Student: The target is holo-[acyl-carrier-protein] synthase from Photobacterium profundum.

Target sequence: MAIIGLGTDIADIERVDKVFARSGDAFAERILAPSELVIYHSLKLKARYLAKRFAVKEAASKALGTGIACGVSFQDFIVSNDERGKPLLSLSGKAAELAESMGVKHVHLTLADEKRYAVATVILES

Starting binder: SFEKTAANARDLFGLVLDSDPNADKKQLYDVMFTVIAMYFEDEFNPEARAELRRLVDEQRAKSGPSKEELLASFDIVAPEFIKTLRRLQ

Predicted structure:
Amino acid sequence: MAIIGLGTDIADIERVDKVFARSGDAFAERILAPSELVIYHSLKLKARYLAKRFAVKEAASKALGTGIACGVSFQDFIVSNDERGKPLLSLSGKAAELAESMGVKHVHLTLADEKRYAVATVILES
Amino acid sequence: SFEKTAANARDLFGLVLDSDPNADKKQLYDVMFTVIAMYFEDEFNPEARAELRRLVDEQRAKSGPSKEELLASFDIVAPEFIKTLRRLQ
Repeated sequence: MAIIGLGTDIADIERVDKVFARSGDAFAERILAPSELVIYHSLKLKARYLAKRFAVKEAASKALGTGIACGVSFQDFIVSNDERGKPLLSLSGKAAELAESMGVKHVHLTLADEKRYAVATVILES
Repeated sequence: SFEKTAANARDLFGLVLDSDPNADKKQLYDVMFTVIAMYFEDEFNPEARAELRRLVDEQRAKSGPSKEELLASFDIVAPEFIKTLRRLQ
């Protein structure tokens, strides 16, 4: 019943779009988990989708205290939506192992976007 | 190509550096290692992994934590790592 970690990130959608324009699917494959990649291939607005996932995964890695390092990768974080469209975050792999060792029981995510920026906040709670 | 793979890794590394401006120097060089390893995972074996660790640690010892310095270090590490991958083939 305590906050174990908190992270926030602001992703510049224009900068992410430039990386996507140069790297295409290679960029997506390094950011997205397999289930997210399936959805990605069906989307028209791929760059905005990627920017949102990038922001969430950066925020989550900051909440863990590692960043994308120490065996924690972008694909360890899986973003989905509930029936109402609310974004949900689940952890796998090394990220899940670390969260469990820290006593994390609940993962909270808020995601917002403006015309230019995607903003994500992640709270890890016991 | 290895060169294109490294260019893609560099682009992602730049985005991550922008996202975490307050991380300590060791953490930022660990990000460099991790991003390169992610992009070259199909080429990664114990010898390649050890060489990448050595190259990154060498640059960390010589260079600072600024984005400019980290990108310059990337531009030294990646070509040398590619030479190692080609030697191992």

Tutor: Every structure and binding outcome here is predicted by a model, and none is measured in an experiment.

Student: Is the binder change V31Q favourable or unfavourable for binding?

Tutor: Strongly favourable, the model predicts. In binder helix 2, valine only grazes target I68 and A69. The longer glutamine hydrogen-bonds to the backbone of I68, which probably helps seat the helix. This variant becomes the running best.

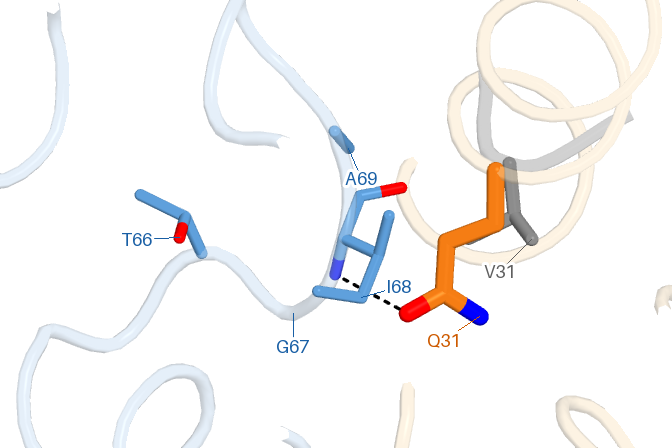
V31Q, with the old side chain gray, the new one orange and target T66, G67, I68 and A69 blue. Throughout, dashed lines are the polar contacts of just the one model drawn; the text counts only contacts that most of the models share.

Student: Suppose I say S19D would impair recognition of the target. True?

Tutor: True, predicted recognition suffers badly. This helix 1 serine hydrogen-bonds to target D9 and rests against F54 and E58. Aspartate loses that bond and puts a negative charge beside both acids, so repulsion is a likely contributor.

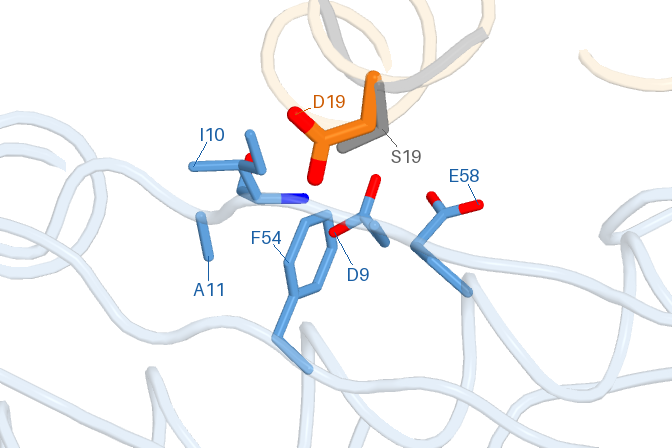
S19D beside target D9, F54 and E58.

Student: Would the S19N variant outcompete the running best?

Tutor: No, it is predicted to lose heavily. Neutral asparagine keeps the bond to target D9 and adds one to the backbone of I10, but loses contact with E58, and packing elsewhere thins. Size may matter here as well as charge.

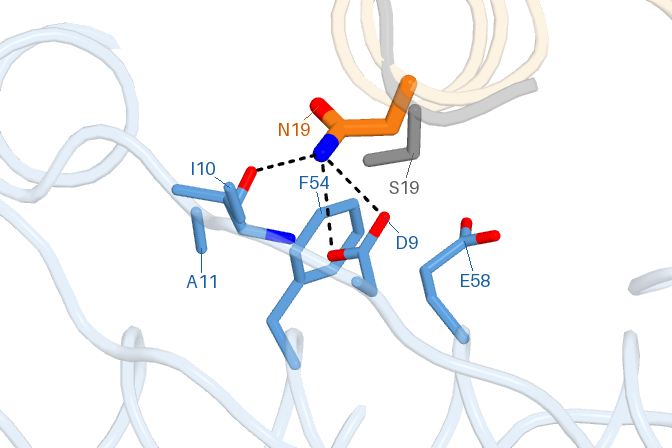
S19N beside target D9, I10, F54 and E58.

Student: Is S19L favourable or unfavourable?

Tutor: Very unfavourable in the prediction. The model finds no reliable bound arrangement, so there are no new contacts to inspect. Leucine is bulkier than serine and cannot supply its hydrogen bond to target D9, either of which could matter.

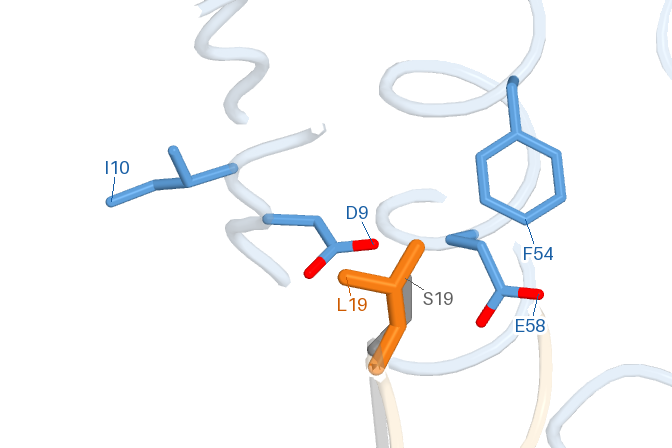
S19L with target D9, F54 and E58.

Student: L12E would impair recognition. Is that true?

Tutor: Yes, severely, with no dependable complex predicted. In helix 1, binder L12 sits among target F27, I31, F54 and F74. Burying a charged glutamate in that hydrophobic patch would presumably be costly.

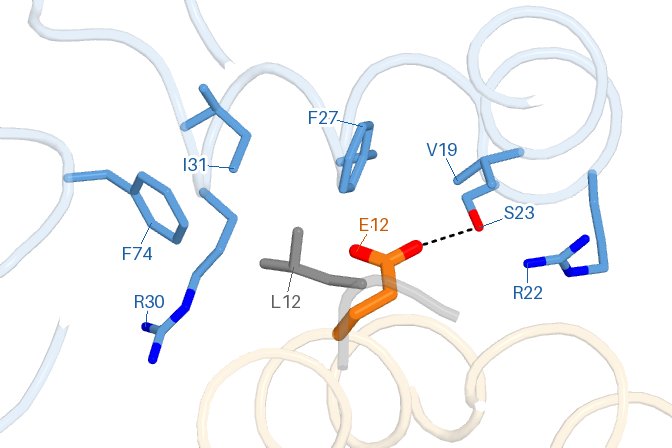
L12E with target F27, I31 and F74.

Student: Would L12F beat the running best for the target?

Tutor: No, it is expected to lose. Phenylalanine touches the same four target residues, but binder Q31 loses its hydrogen bond, and binder T34 and M38 lose some packing. The larger ring may nudge helix 2 out of place.

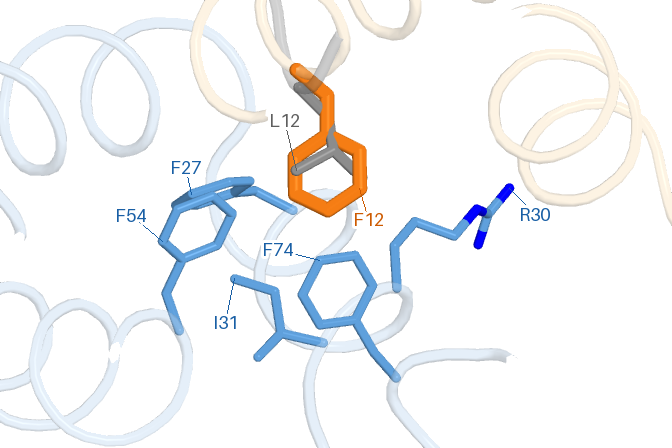
L12F among target F27, I31, F54 and F74.

Student: Is D18R/T34F favourable or unfavourable?

Tutor: Predicted to be highly unfavourable, with no trustworthy placement of the binder. Binder D18 normally forms a salt bridge with target R15, while binder T34 lies against target I68 and A69. Arginine could repel R15 and phenylalanine could crowd the target loop, but their effects cannot be separated.

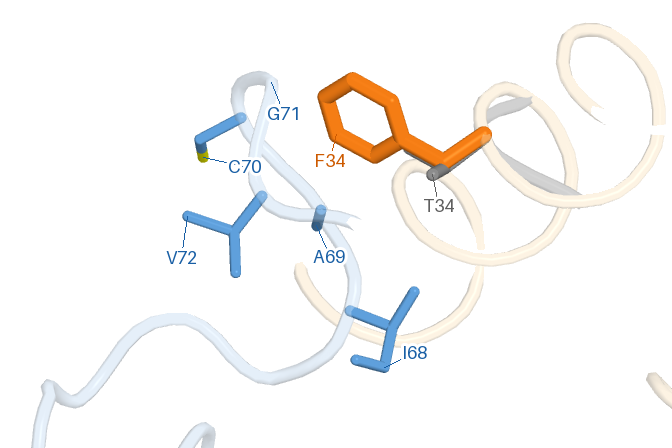
T34F laid onto the earlier design's pose, near target I68, A69 and C70.

Student: Is it true that D11Y would impair recognition?

Tutor: True, predicted recognition falls sharply. In helix 1, binder D11 touches target V19 and pairs with the positive R22. With tyrosine the model cannot settle on a complex, perhaps because a bulky, neutral ring cannot replace that salt bridge.

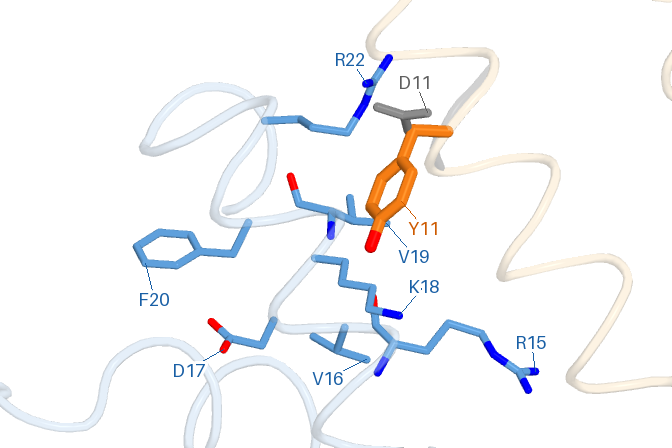
D11Y laid onto the earlier design's pose, near target V19 and R22.

Student: Would D24G/N45T outcompete the running best?

Tutor: Yes, the prediction suggests it would. Both positions lie in binder loops, and neither has a steady target contact before or after, so the contacts do not explain the gain. Neither change can be credited alone, and both join V31Q in the running best.

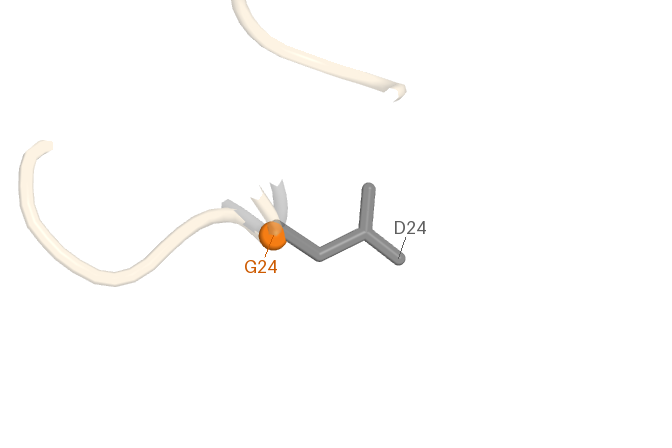
D24G, with no target residue close enough to draw.

Student: Does Q31F help or hurt binding?

Tutor: It hurts predicted binding greatly. Phenylalanine lies against target G67, I68 and A69, but gives up glutamine's hydrogen bond to the I68 backbone. As valine also does worse, this spot seems to prefer a polar partner.

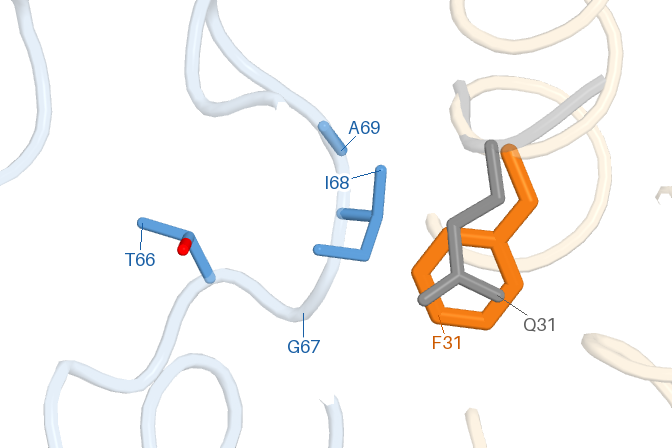
Q31F beside target G67, I68 and A69.

Student: N8D would impair recognition. True?

Tutor: Not true; predicted recognition stays about level. Either side chain hydrogen-bonds from helix 1 to target S23, which may be why the swap is tolerated. The running best keeps N8.

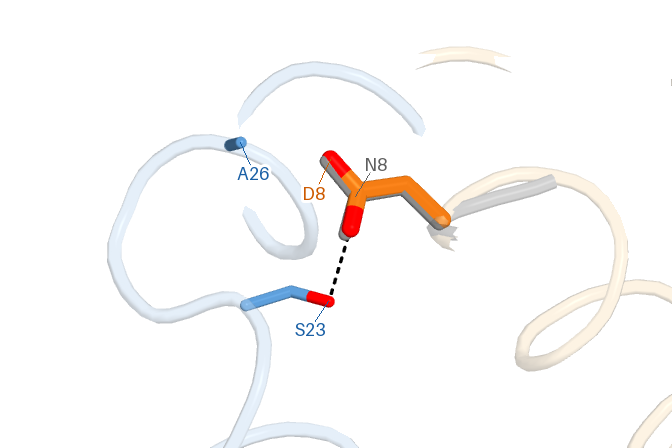
N8D near target S23 and A26.

Student: Would L15Y win out over the running best?

Tutor: No, it is predicted to fall far behind, with no convincing bound structure. Binder L15 nestles from helix 1 among target R15, V16, V19, F27 and F54. Tyrosine is probably too large or too polar for that space.

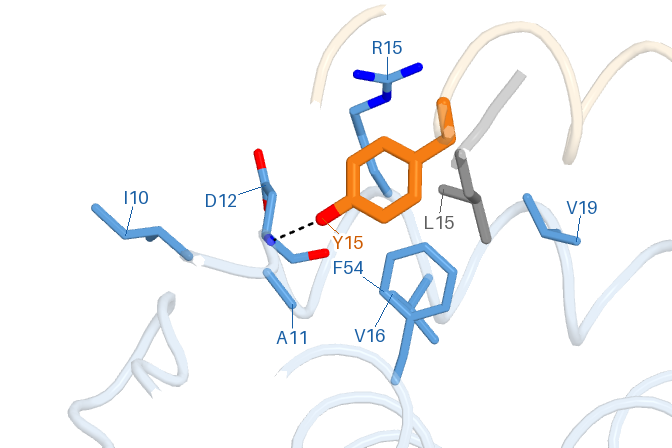
L15Y with target R15, V16, V19 and F54.

Student: Is S19H/M38F favourable or unfavourable?

Tutor: Strongly unfavourable, as modelled. Histidine keeps the bond to target D9 and also touches A11. In binder helix 2, M38 touches target S73 and F74, whereas phenylalanine retains only S73. The result fits a preference for a small residue at binder position 19, though either change could be responsible.

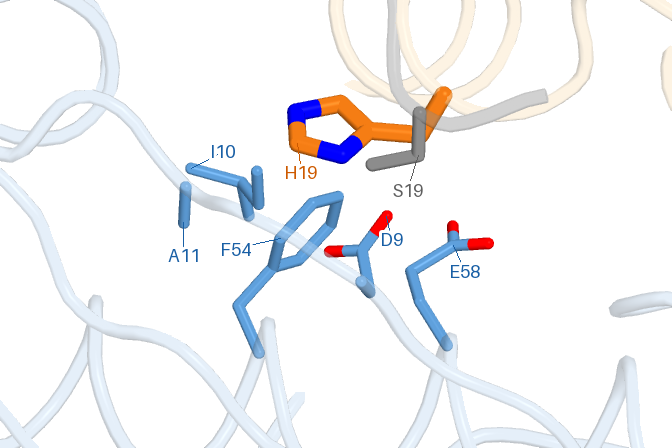
S19H beside target D9, A11, F54 and E58.

Student: Would it be fair to say N8L/V16L impairs recognition?

Tutor: Yes, the predicted loss is large. Binder L8 touches target S23 but cannot keep asparagine's hydrogen bond. Binder V16 contacts target F54 and F74, and leucine there also reaches E58 and I68, while binder Q31 loses its hydrogen bond. Extra packing apparently fails to compensate, but neither change is isolated.

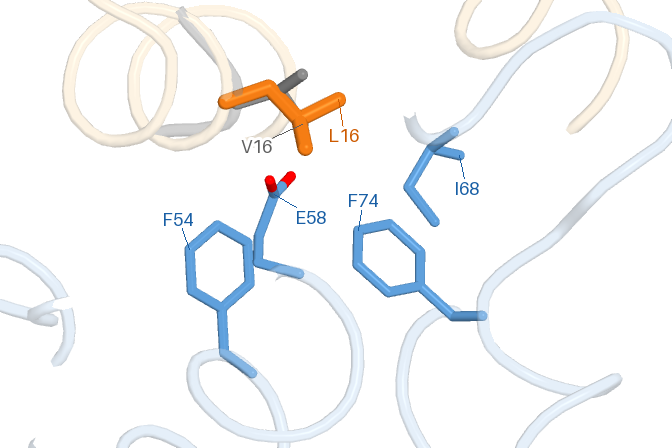
V16L among target F54, E58, I68 and F74.

Student: Would D30Q outcompete the running best?

Tutor: No, the model expects it to lose. This helix 2 residue merely brushes the target, at I68 and A69 before and at A69 and C70 after. The neighbouring binder Q31 loses its hydrogen bond, so the effect may be indirect.

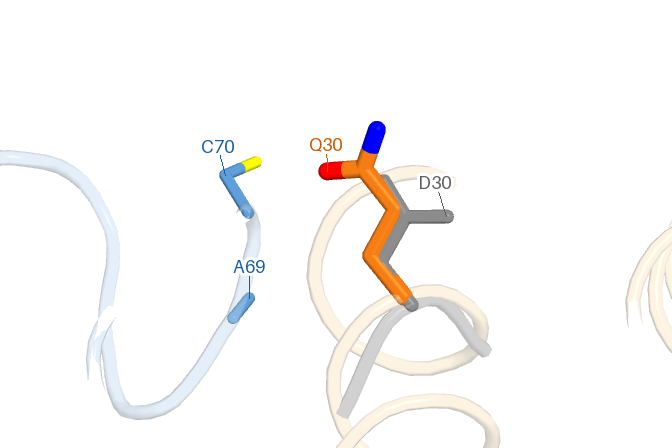
D30Q near target A69 and C70.

Student: With the loop changes now in place, is L12F favourable or unfavourable?

Tutor: Still unfavourable in the prediction. The ring keeps leucine's partners and adds target R30, but binder M38 again loses target F74. That repeat suggests the larger residue disturbs the packing next to it.

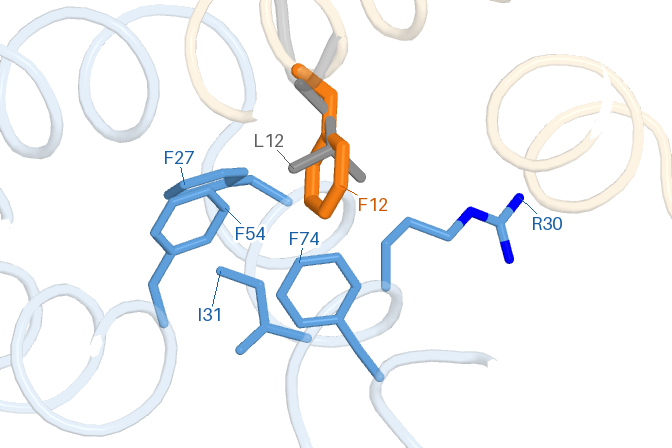
L12F with target F27, R30, I31, F54 and F74.

Student: D20N would impair recognition. True?

Tutor: Not true; recognition is predicted to improve. In the loop after helix 1, binder D20 touches target K62, whereas asparagine hydrogen-bonds to target E58. A neutral amide plausibly suits that acid better. Binder Q31 loses its bond to target I68, so that bond is not indispensable. D20N joins the running best.

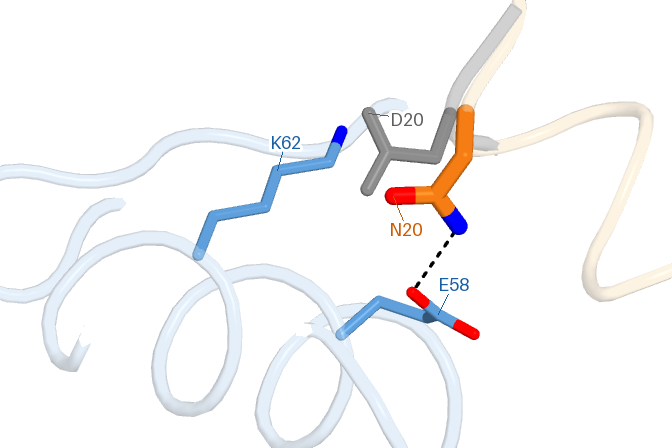
D20N beside target E58 and K62.

Student: Would D11E/D30L beat the running best?

Tutor: No, it is predicted to lose by a wide margin, and its placement is uncertain. Glutamate keeps the charge of binder D11, but its extra length may disturb the salt bridge to target R22. Leucine replaces an aspartate that only skims target A69 and C70. Either change could be at fault.

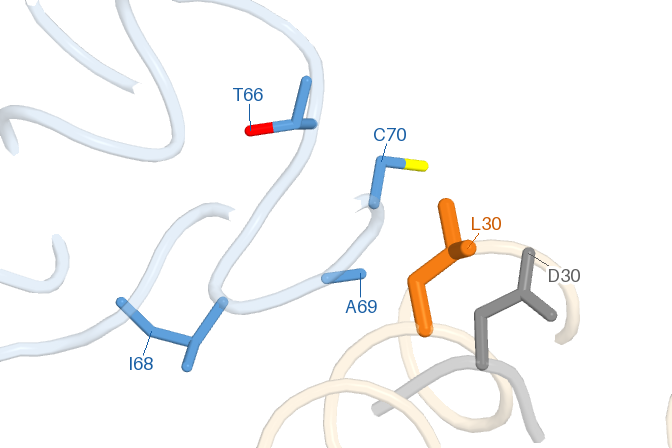
D30L laid onto the earlier design's pose, near target A69 and C70.

Student: Is L15H favourable or unfavourable?

Tutor: Very unfavourable, with no reliable complex predicted. Like tyrosine, histidine puts a rigid ring with polar atoms where leucine fits against target V16, V19, F27 and F54. That pocket seems to want an aliphatic side chain.

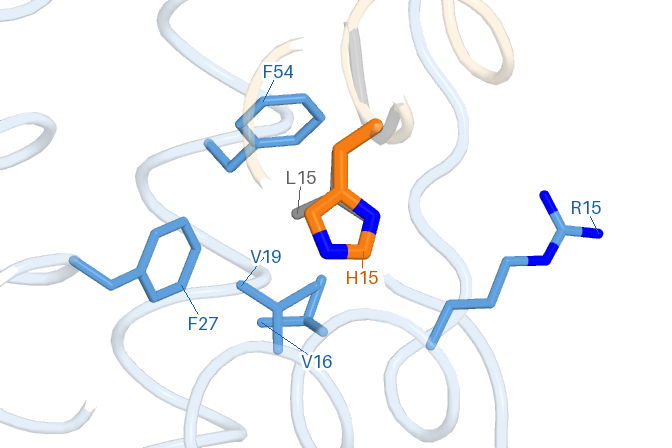
L15H laid onto the earlier design's pose, among target R15, V16, V19, F27 and F54.

Student: Which design is best overall?

Tutor: The one carrying D20N/D24G/V31Q/N45T. It is predicted to bind far better than the start, and its interface is modelled with confidence.

Its sequence: SFEKTAANARDLFGLVLDSNPNAGKKQLYDQMFTVIAMYFEDEFTPEARAELRRLVDEQRAKSGPSKEELLASFDIVAPEFIKTLRRLQ

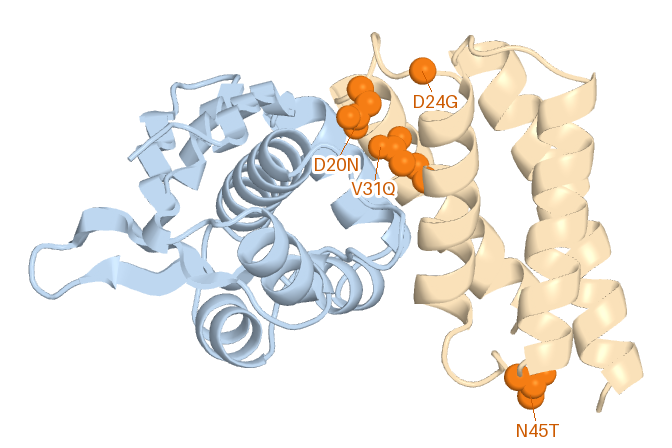
The final complex, with the target pale blue, the binder pale orange and side chains that differ from the start as orange spheres.

Student: What does this target want from a binder?

Tutor: The predictions favour a compact aliphatic core on helix 1, with binder L12, L15 and V16 covering the patch around target F27, F54 and F74. Around it, binder D11, D18 and E41 pair with target R22, R15 and R30 respectively, and binder position 8 offers target S23 a hydrogen bond from asparagine or aspartate.

Near the target's acidic D9 and E58, they favour a small serine at binder position 19 and a neutral asparagine at 20. On helix 2 they prefer glutamine at 31 to valine or phenylalanine, and aspartate at 30 to glutamine, while binder T34 and M38 supply packing. The binder loop pair G24 and T45 helps without steady contact.

They argue against rings at binder positions 11, 12 and 15, a negative charge in the hydrophobic core, and anything larger than serine at 19. A side chain that touches more of this target often fares worse in the predictions, so its fit appears to matter more than its reach.